User: A methionine sits among lysines and arginines at this site on a thioredoxin domain-containing protein from Bacteroidota, and I have a 65-residue minibinder designed against it.

The target sequence is: MKKLFTIALLAVTLSGVAQKGKTFPDTQGATLDDKDKSIPFKNGKMSIMAVAFHRGAEEELKKWLNPLYNTFMVKSKAKNVDMSTSYDVNFVFVPMIAGIKMIAEEFKASTDKAFWPVVLDTKKSDMKAAAASLGITDRKIPYIFVLDKDGKVIDVQMGEYSESKIDAMEEAME

The starting binder is: NKELVEELREEIRELKAAIAAAASGGALAEFKEQFAFDDNFDEDDIELIQHIIKKLREYLRRVQQ

Predicted starting complex, target first:
Amino acid sequence: MKKLFTIALLAVTLSGVAQKGKTFPDTQGATLDDKDKSIPFKNGKMSIMAVAFHRGAEEELKKWLNPLYNTFMVKSKAKNVDMSTSYDVNFVFVPMIAGIKMIAEEFKASTDKAFWPVVLDTKKSDMKAAAASLGITDRKIPYIFVLDKDGKVIDVQMGEYSESKIDAMEEAME
Amino acid sequence: NKELVEELREEIRELKAAIAAAASGGALAEFKEQFAFDDNFDEDDIELIQHIIKKLREYLRRVQQ
């Protein structure tokens, strides 16, 4: 009985990394500045993708936006002295807008215009299917992916924003 | 929660009808654009539906001023 319990714990731990090594499914959307985009990007660069697969993840996902953008998209000479923090990556933020213009306008009103080109509005059904493809069982938390140039998941952070989770993403990219 | 989804769908339909009856000209056109979605919701969508209803109630209050 104790050995079977131990094996069951290990199986649960292994399913927590089920996304790593999978390819993020091709997904169509429109940016908040009305440009059609397909993700994952196929432009020879790695990608940072912050995703809500369900409306319930939206509030926590929003807390990731500024920290992620500042880490991966903003260049700072002071931050680069002892570490390389000047990244050449794609960044996309995928909240649960679900193609509803009122929700898109609400998001635009609550965010800096500089973010509109990196916020992607997608179909609700596509995001549900993407979660299933990735083996995601808890869709009510945000997922933050590091993708290689082919759209393969090389790291994933989940749930509440924290600086240590961003540090883990940076380490996975080295 | 199928019963809840059906109750929420009916509330959306009632709010849309009330807004359409109260709004005129440009406000009606804006409303139809902003809230142009189908009501193909299931139990997975309860949080989304509740958010939409909140915004519809706010919109109705605005057009009834």
């Amino acid at each position: 009985m104790k050995k079977l319990f131990t094996i069951a714990l290990l199986a649960v731990t292994l399913s927590g990394v089920a996304q790593k090594g999978k390819t993020f499914p091709d997904t169509q959307g429109a940016t908040l500045d009305d440009k059609d985009k397909s993700i994952p990007f196929k432009n020879g660069k790695m990608s940072i993708m912050a995703v809500a697969f369900h409306r319930g993840a939206e509030e926590e996902l929003k807390k990731w936006l500024n920290p992620l953008y500042n880490t991966f998209m903003v260049k700072s000479k002071a931050k680069n002295v002892d570490m390389s923090t000047s990244y050449d990556v794609n960044f996309v933020f995928v909240p649960m807008i679900a193609g509803i213009k009122m929700i898109a306008e609400e998001f635009k009103a609550s965010t800096d215009k500089a973010f509109w080109p990196v916020v992607l509005d997608t179909k609700k059904s596509d995001m549900k299917a993407a979660a299933a493809s990735l083996g995601i069982t808890d869709r009510k938390i945000p997922y933050i992916f590091v993708l290689d140039k082919d759209g393969k998941v090389i790291d994933v952070q989940m749930g509440e924003y924290s600086e240590s989770k961003i540090d883990a993403m940076e380490e996975a990219m080295e | 929660n199928k019963e809840l989804v059906e109750e929420l769908r009916e509330e959306i339909r009632e709010l849309k009808a009330a807004i359409a009856a109260a709004a005129s000209g440009g406000a009606l056109a804006e409303f139809k654009e902003q809230f142009a979605f189908d009501d193909n919701f299931d139990e997975d969508d309860i949080e989304l539906i509740q958010h939409i209803i909140k915004k519809l109630r706010e919109y109705l209050r605005r057009v009834q001023q």

How do they meet?

Expert: That methionine, the target's Met102, lies against the binder's second helix, with the target's Ile100 and Ile103 nearby. The binder's third helix presents acidic side chains to the target's Lys124, Arg139 and Lys140. All structures and outcomes here are computed, and none is backed by experiment. Each step is compared with the parent, the best design up to that point.

User: What does p.Gln34Met do in the binder's second helix?

Expert: It is predicted to be beneficial. Gln34 makes a backbone-to-backbone hydrogen bond with the target's Met102. Met34 keeps that bond and also lies against the target's Lys101, Met102 and Glu105. Its flexible, nonpolar side chain probably suits the hydrocarbon portions of those residues. This design becomes the parent.

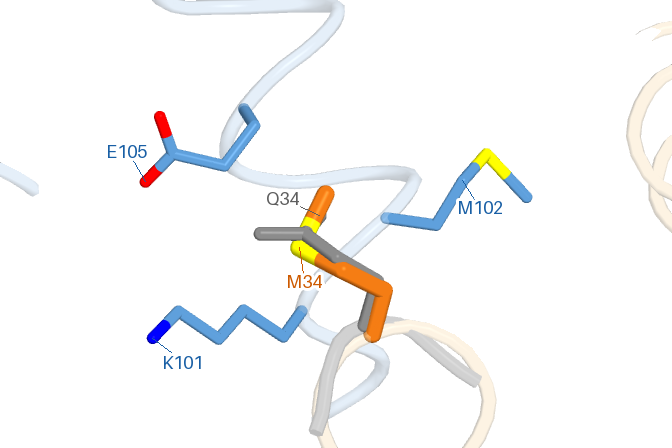
The p.Gln34Met substitution beside Lys101, Met102 and Glu105, with the old side chain gray, the new one orange and target residues blue. Only one of the repeated predictions is pictured each time, with dashes for its possible hydrogen bonds; only those that persist from model to model count as bonds in the text.

User: And p.Asn40Asp, in the loop after that helix?

Expert: The prediction is neutral. Either residue only grazes the target's Lys124, so the added negative charge finds no steady partner. The parent stays.

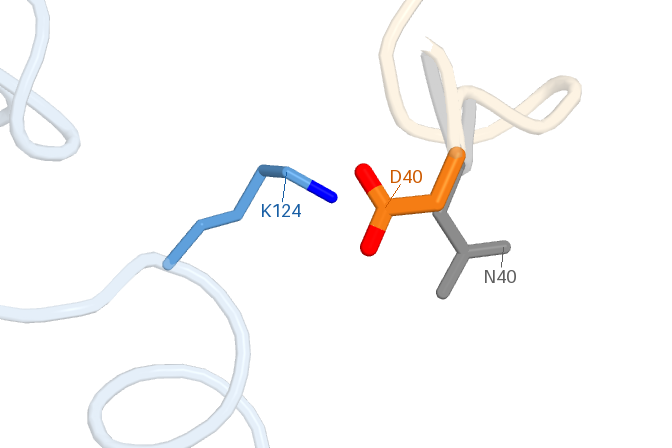
The p.Asn40Asp substitution with the target's Lys124.

User: What about p.Phe37Leu in the same loop?

Expert: It is predicted to be harmless, though it is not kept. Leucine rests on the target's Ile100 as phenylalanine does, while contacts along the binder's third helix shift a little. An aromatic ring seems unnecessary here.

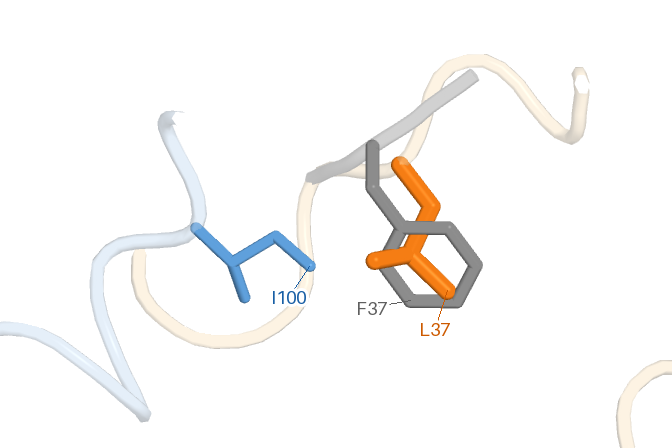
The p.Phe37Leu substitution with the target's Ile100.

User: How does p.Met34Phe fare?

Expert: It underperforms in silico, so Met34 stays. Phenylalanine touches the same target residues, Lys101, Met102 and Glu105, and retains the backbone hydrogen bond. The contacts alone do not explain the drop.

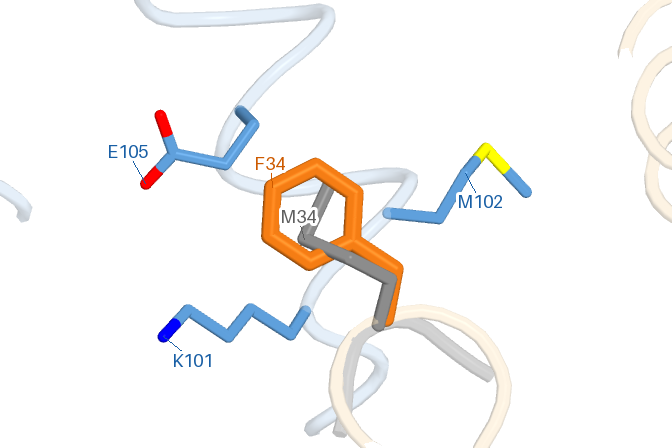
The p.Met34Phe substitution with the target's Lys101, Met102 and Glu105.

User: What happens with p.Leu48Val, in the third helix?

Expert: It is predicted to be strongly deleterious and is dropped. Leu48 spans the target's Arg55 and Lys124, whereas valine reaches only Arg55. The binder's Glu47 also loses its salt bridge to the target's Lys140. A short, beta-branched side chain may leave this space underfilled and change how the helix sits.

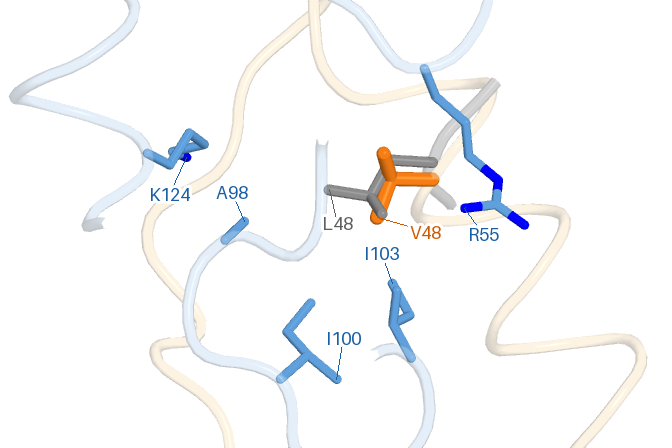
The p.Leu48Val substitution with the target's Arg55, Ala98, Ile100, Ile103 and Lys124.

User: And p.Glu33Met, in the second helix?

Expert: No change in affinity is expected, and Glu33 stays. Glutamate both leans on the target's Lys101 and forms a salt bridge with it, while methionine keeps only the packing. That charge pair appears dispensable.

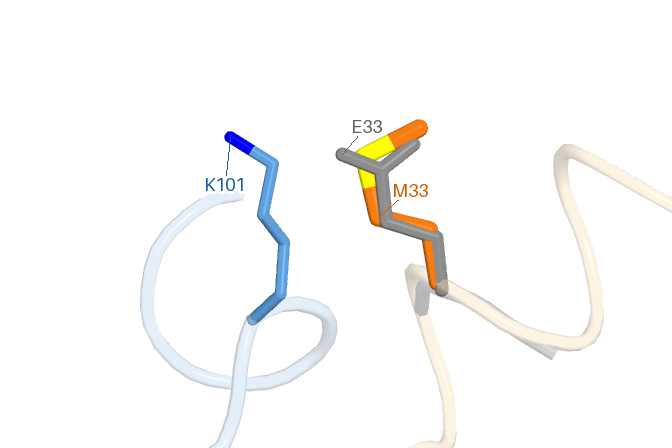
The p.Glu33Met substitution with the target's Lys101.

User: What does p.Met34Trp give?

Expert: A neutral prediction, leaving methionine in place. Tryptophan keeps the backbone bond and the contacts with the target's Lys101, Met102 and Glu105. Since this larger ring is tolerated, bulk alone cannot account for the phenylalanine result.

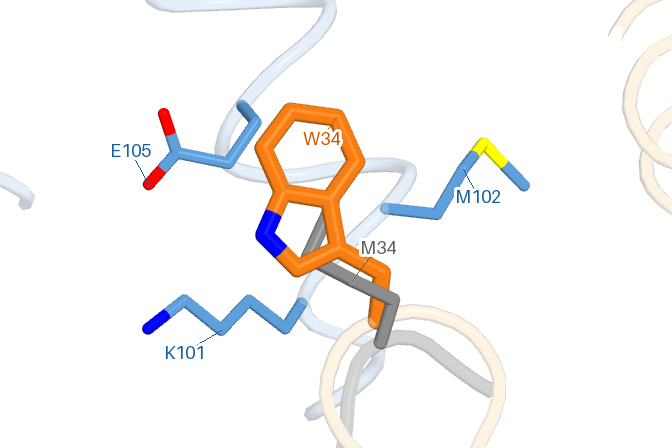
The p.Met34Trp substitution with the target's Lys101, Met102 and Glu105.

User: How about p.His51Tyr, in the third helix?

Expert: By the model, it is about as likely to bind as the parent, which stays. His51 hydrogen-bonds to the target's Arg55 and Glu106 and sits against Arg55 and Ile103. Tyrosine gives up the hydrogen bonds, keeps the packing and adds the target's Met102, which may compensate.

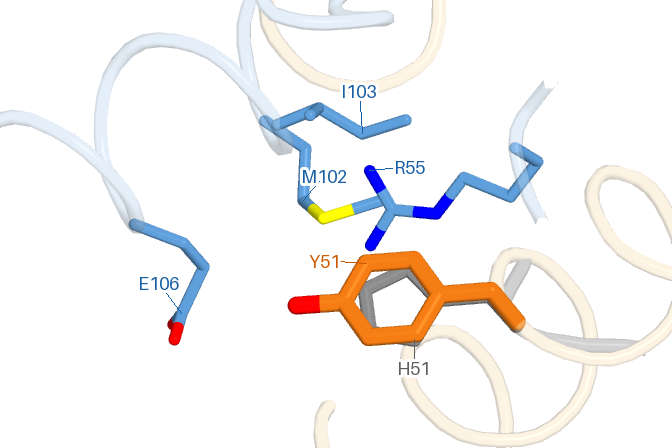
The p.His51Tyr substitution with the target's Arg55, Met102, Ile103 and Glu106.

User: And p.His51Trp?

Expert: This is expected to reduce affinity sharply, so His51 remains. Tryptophan presses against the target's Arg55, Met102, Ile103 and Glu106 without histidine's hydrogen bonds, and the binder's Lys55 loses its contact with the target's Met102. Tyrosine lacks those bonds too, so the likelier cause is crowding by the fused rings.

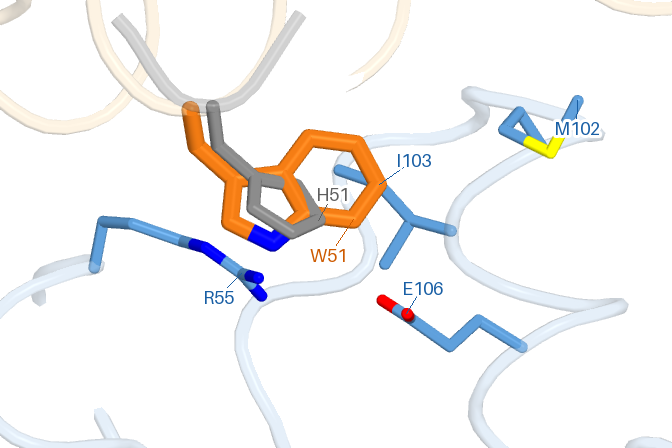
The p.His51Trp substitution with the target's Arg55, Met102, Ile103 and Glu106.

User: What about p.Asp44Ala, early in that helix?

Expert: It is predicted to be harmless but is not adopted. Asp44 has a hydrogen bond involving backbone with the target's His54 and a salt bridge to Arg139, whereas alanine merely brushes His54 and Lys128. The binder's Asp45 picks up a salt bridge to the target's Lys128, perhaps offsetting the loss.

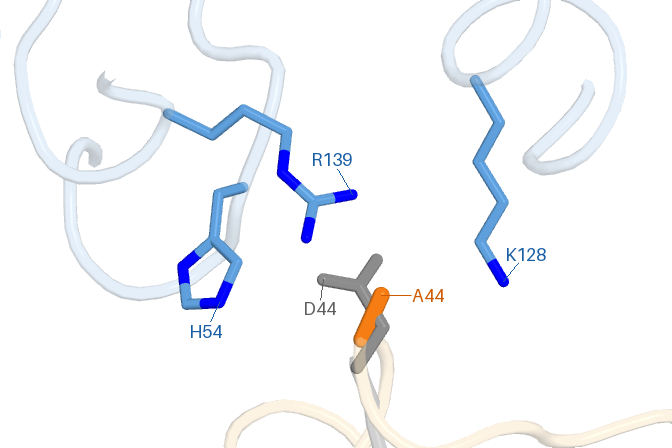
The p.Asp44Ala substitution with the target's His54, Lys128 and Arg139.

User: What does p.Leu48Met do?

Expert: Its predicted effect is neutral, and leucine stays. Methionine holds on to the target's Arg55 and trades Lys124 for Met96 and Ala98. Contact with Lys124 is thus not essential at this position, and methionine plausibly fills space that valine cannot.

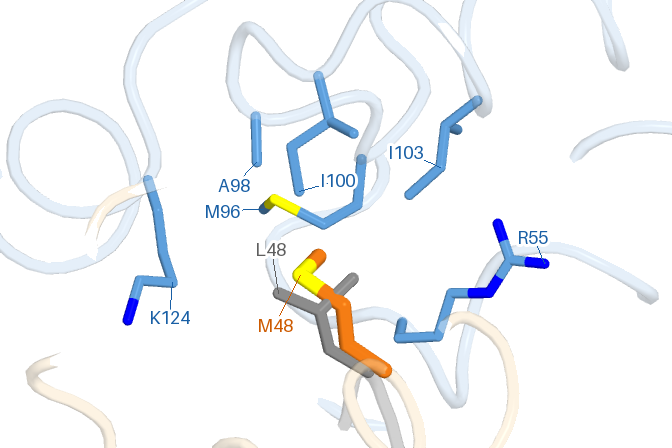
The p.Leu48Met substitution with the target's Arg55, Met96, Ala98, Ile100, Ile103 and Lys124.

User: And p.Glu47Arg, next door?

Expert: The model makes this design less likely to bind, so it is set aside. Glu47 lies along the target's His54 and Arg55 and pairs with Lys140. Arginine touches Arg55 and Gly56, and the salt bridge is gone. A positive charge is probably a poor match for so basic a patch.

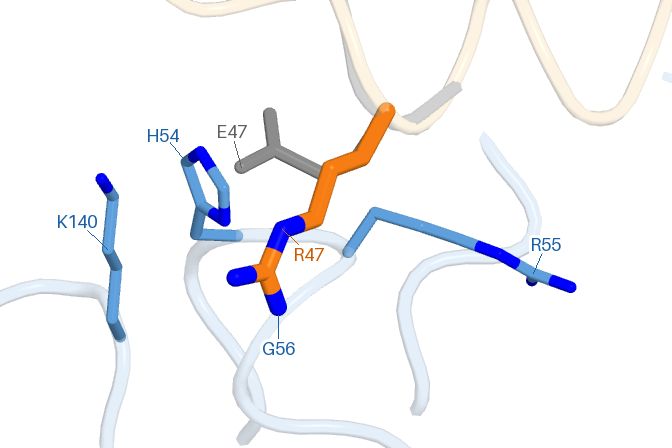
The p.Glu47Arg substitution with the target's His54, Arg55, Gly56 and Lys140.

User: How does p.Asp45Tyr fare in the same helix?

Expert: It is predicted to be harmful, and Asp45 stays. Aspartate rests against the target's Lys124 and forms a salt bridge with it. Tyrosine contacts the target's Met96 and Lys124 and hydrogen-bonds to the Lys124 backbone, while the binder's Asp38 takes over the salt bridge. The binder's Leu48 moves off Lys124, so the ring's bulk may matter as well as the lost charge.

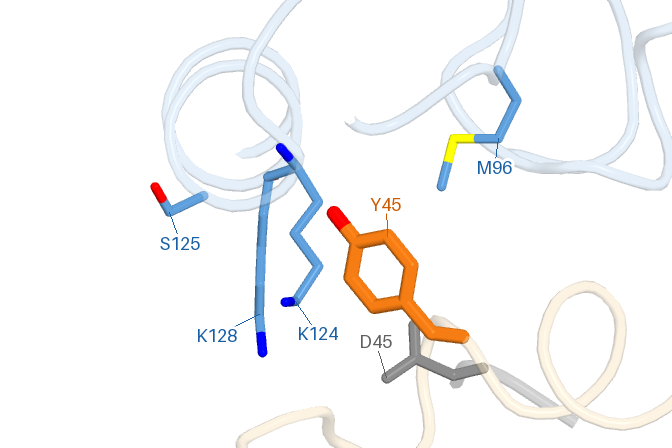
The p.Asp45Tyr substitution with the target's Met96, Lys124, Ser125 and Lys128.

User: What about p.Ile53Val, further along?

Expert: It outperforms the parent in silico and replaces it. Neither residue makes lasting contact with the target, but the binder's Leu48 now also reaches the target's Ile100. The smaller side chain may let the helix settle differently, though the contacts do not establish a cause.

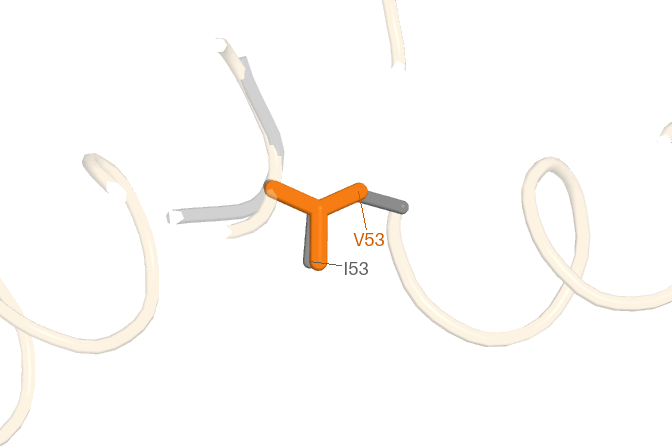
The p.Ile53Val substitution, with no target residue close enough to be drawn.

User: And its neighbor, p.Ile52Leu?

Expert: This is predicted to be neutral and is not carried forward. In this parent, Ile52 only skims the target's Ile100 and Met102, while leucine settles against Ile100 and Ile103. The closer nonpolar contact brings no evident gain.

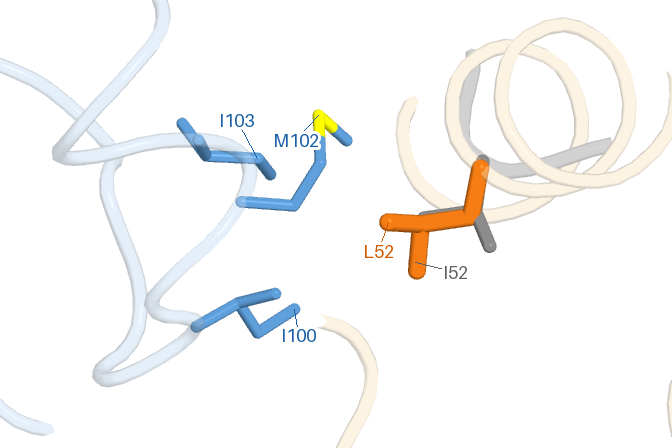
The p.Ile52Leu substitution with the target's Ile100, Met102 and Ile103.

User: What does p.Ala36Gln do in the loop?

Expert: Affinity is expected to be unchanged, so alanine stays. Ala36 has only glancing contact with the target's Ile100, and glutamine is similarly marginal near Gly99 and Ile100. The position seems peripheral.

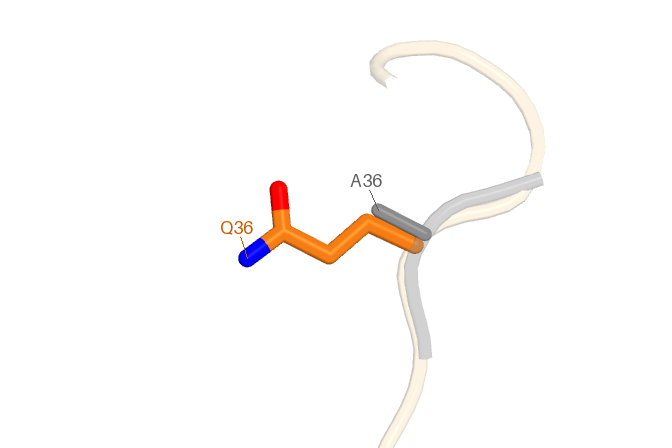
The p.Ala36Gln substitution, with no target residue close enough to be drawn.

User: And p.Leu48Phe?

Expert: It is predicted to be deleterious and is not kept. Leu48 touches the target's Arg55, Ile100 and Lys124. Phenylalanine retains Arg55 and Ile100, loses Lys124 and adds Ala98 and Ile103. Meanwhile the binder's Glu47 comes away from the target's His54 and Arg55, suggesting that the rigid ring fits at its neighbor's expense.

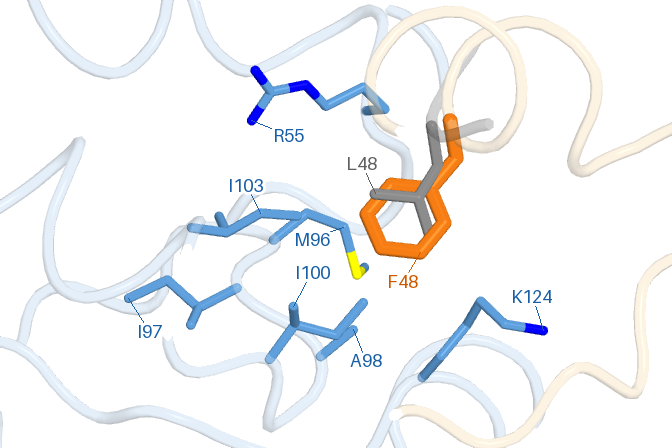
The p.Leu48Phe substitution with the target's Arg55, Met96, Ile97, Ala98, Ile100, Ile103 and Lys124.

User: Which design is best overall?

Expert: The one carrying p.Gln34Met/p.Ile53Val. It outperforms the starting binder in silico, and its interface is predicted with confidence.

Its sequence is: NKELVEELREEIRELKAAIAAAASGGALAEFKEMFAFDDNFDEDDIELIQHIVKKLREYLRRVQQ

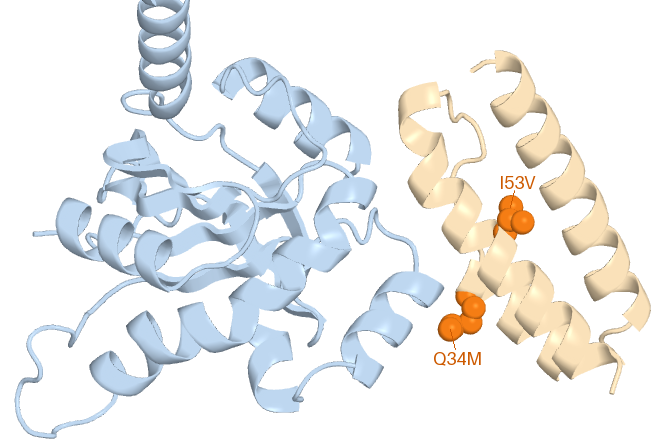
The final complex, with the target pale blue, the binder pale orange and the side chains at 34 and 53, which differ from the start, as orange spheres.

User: So what does this target want from a binder?

Expert: The predictions favor nonpolar side chains of the right shape, flanked by acidic ones. At binder position 34 they favor methionine against the target's Lys101, Met102 and Glu105, with tryptophan comparable and phenylalanine or glutamine poorer. Position 48, beside the target's Arg55, does best with leucine or methionine, so avoid phenylalanine and especially valine. Position 51 accepts histidine or tyrosine against the target's Arg55 and Ile103, but tryptophan is strongly disfavored.

They also favor keeping the binder's Glu47 facing the target's Lys140, and Asp45 facing Lys124, over arginine and tyrosine respectively. The salt bridges from binder positions 33 and 44 each appear dispensable, and positions 36, 37, 40 and 52 tolerate the substitutions tried. Away from the interface, valine is preferred to isoleucine at position 53, so residues that do not touch the target deserve attention too.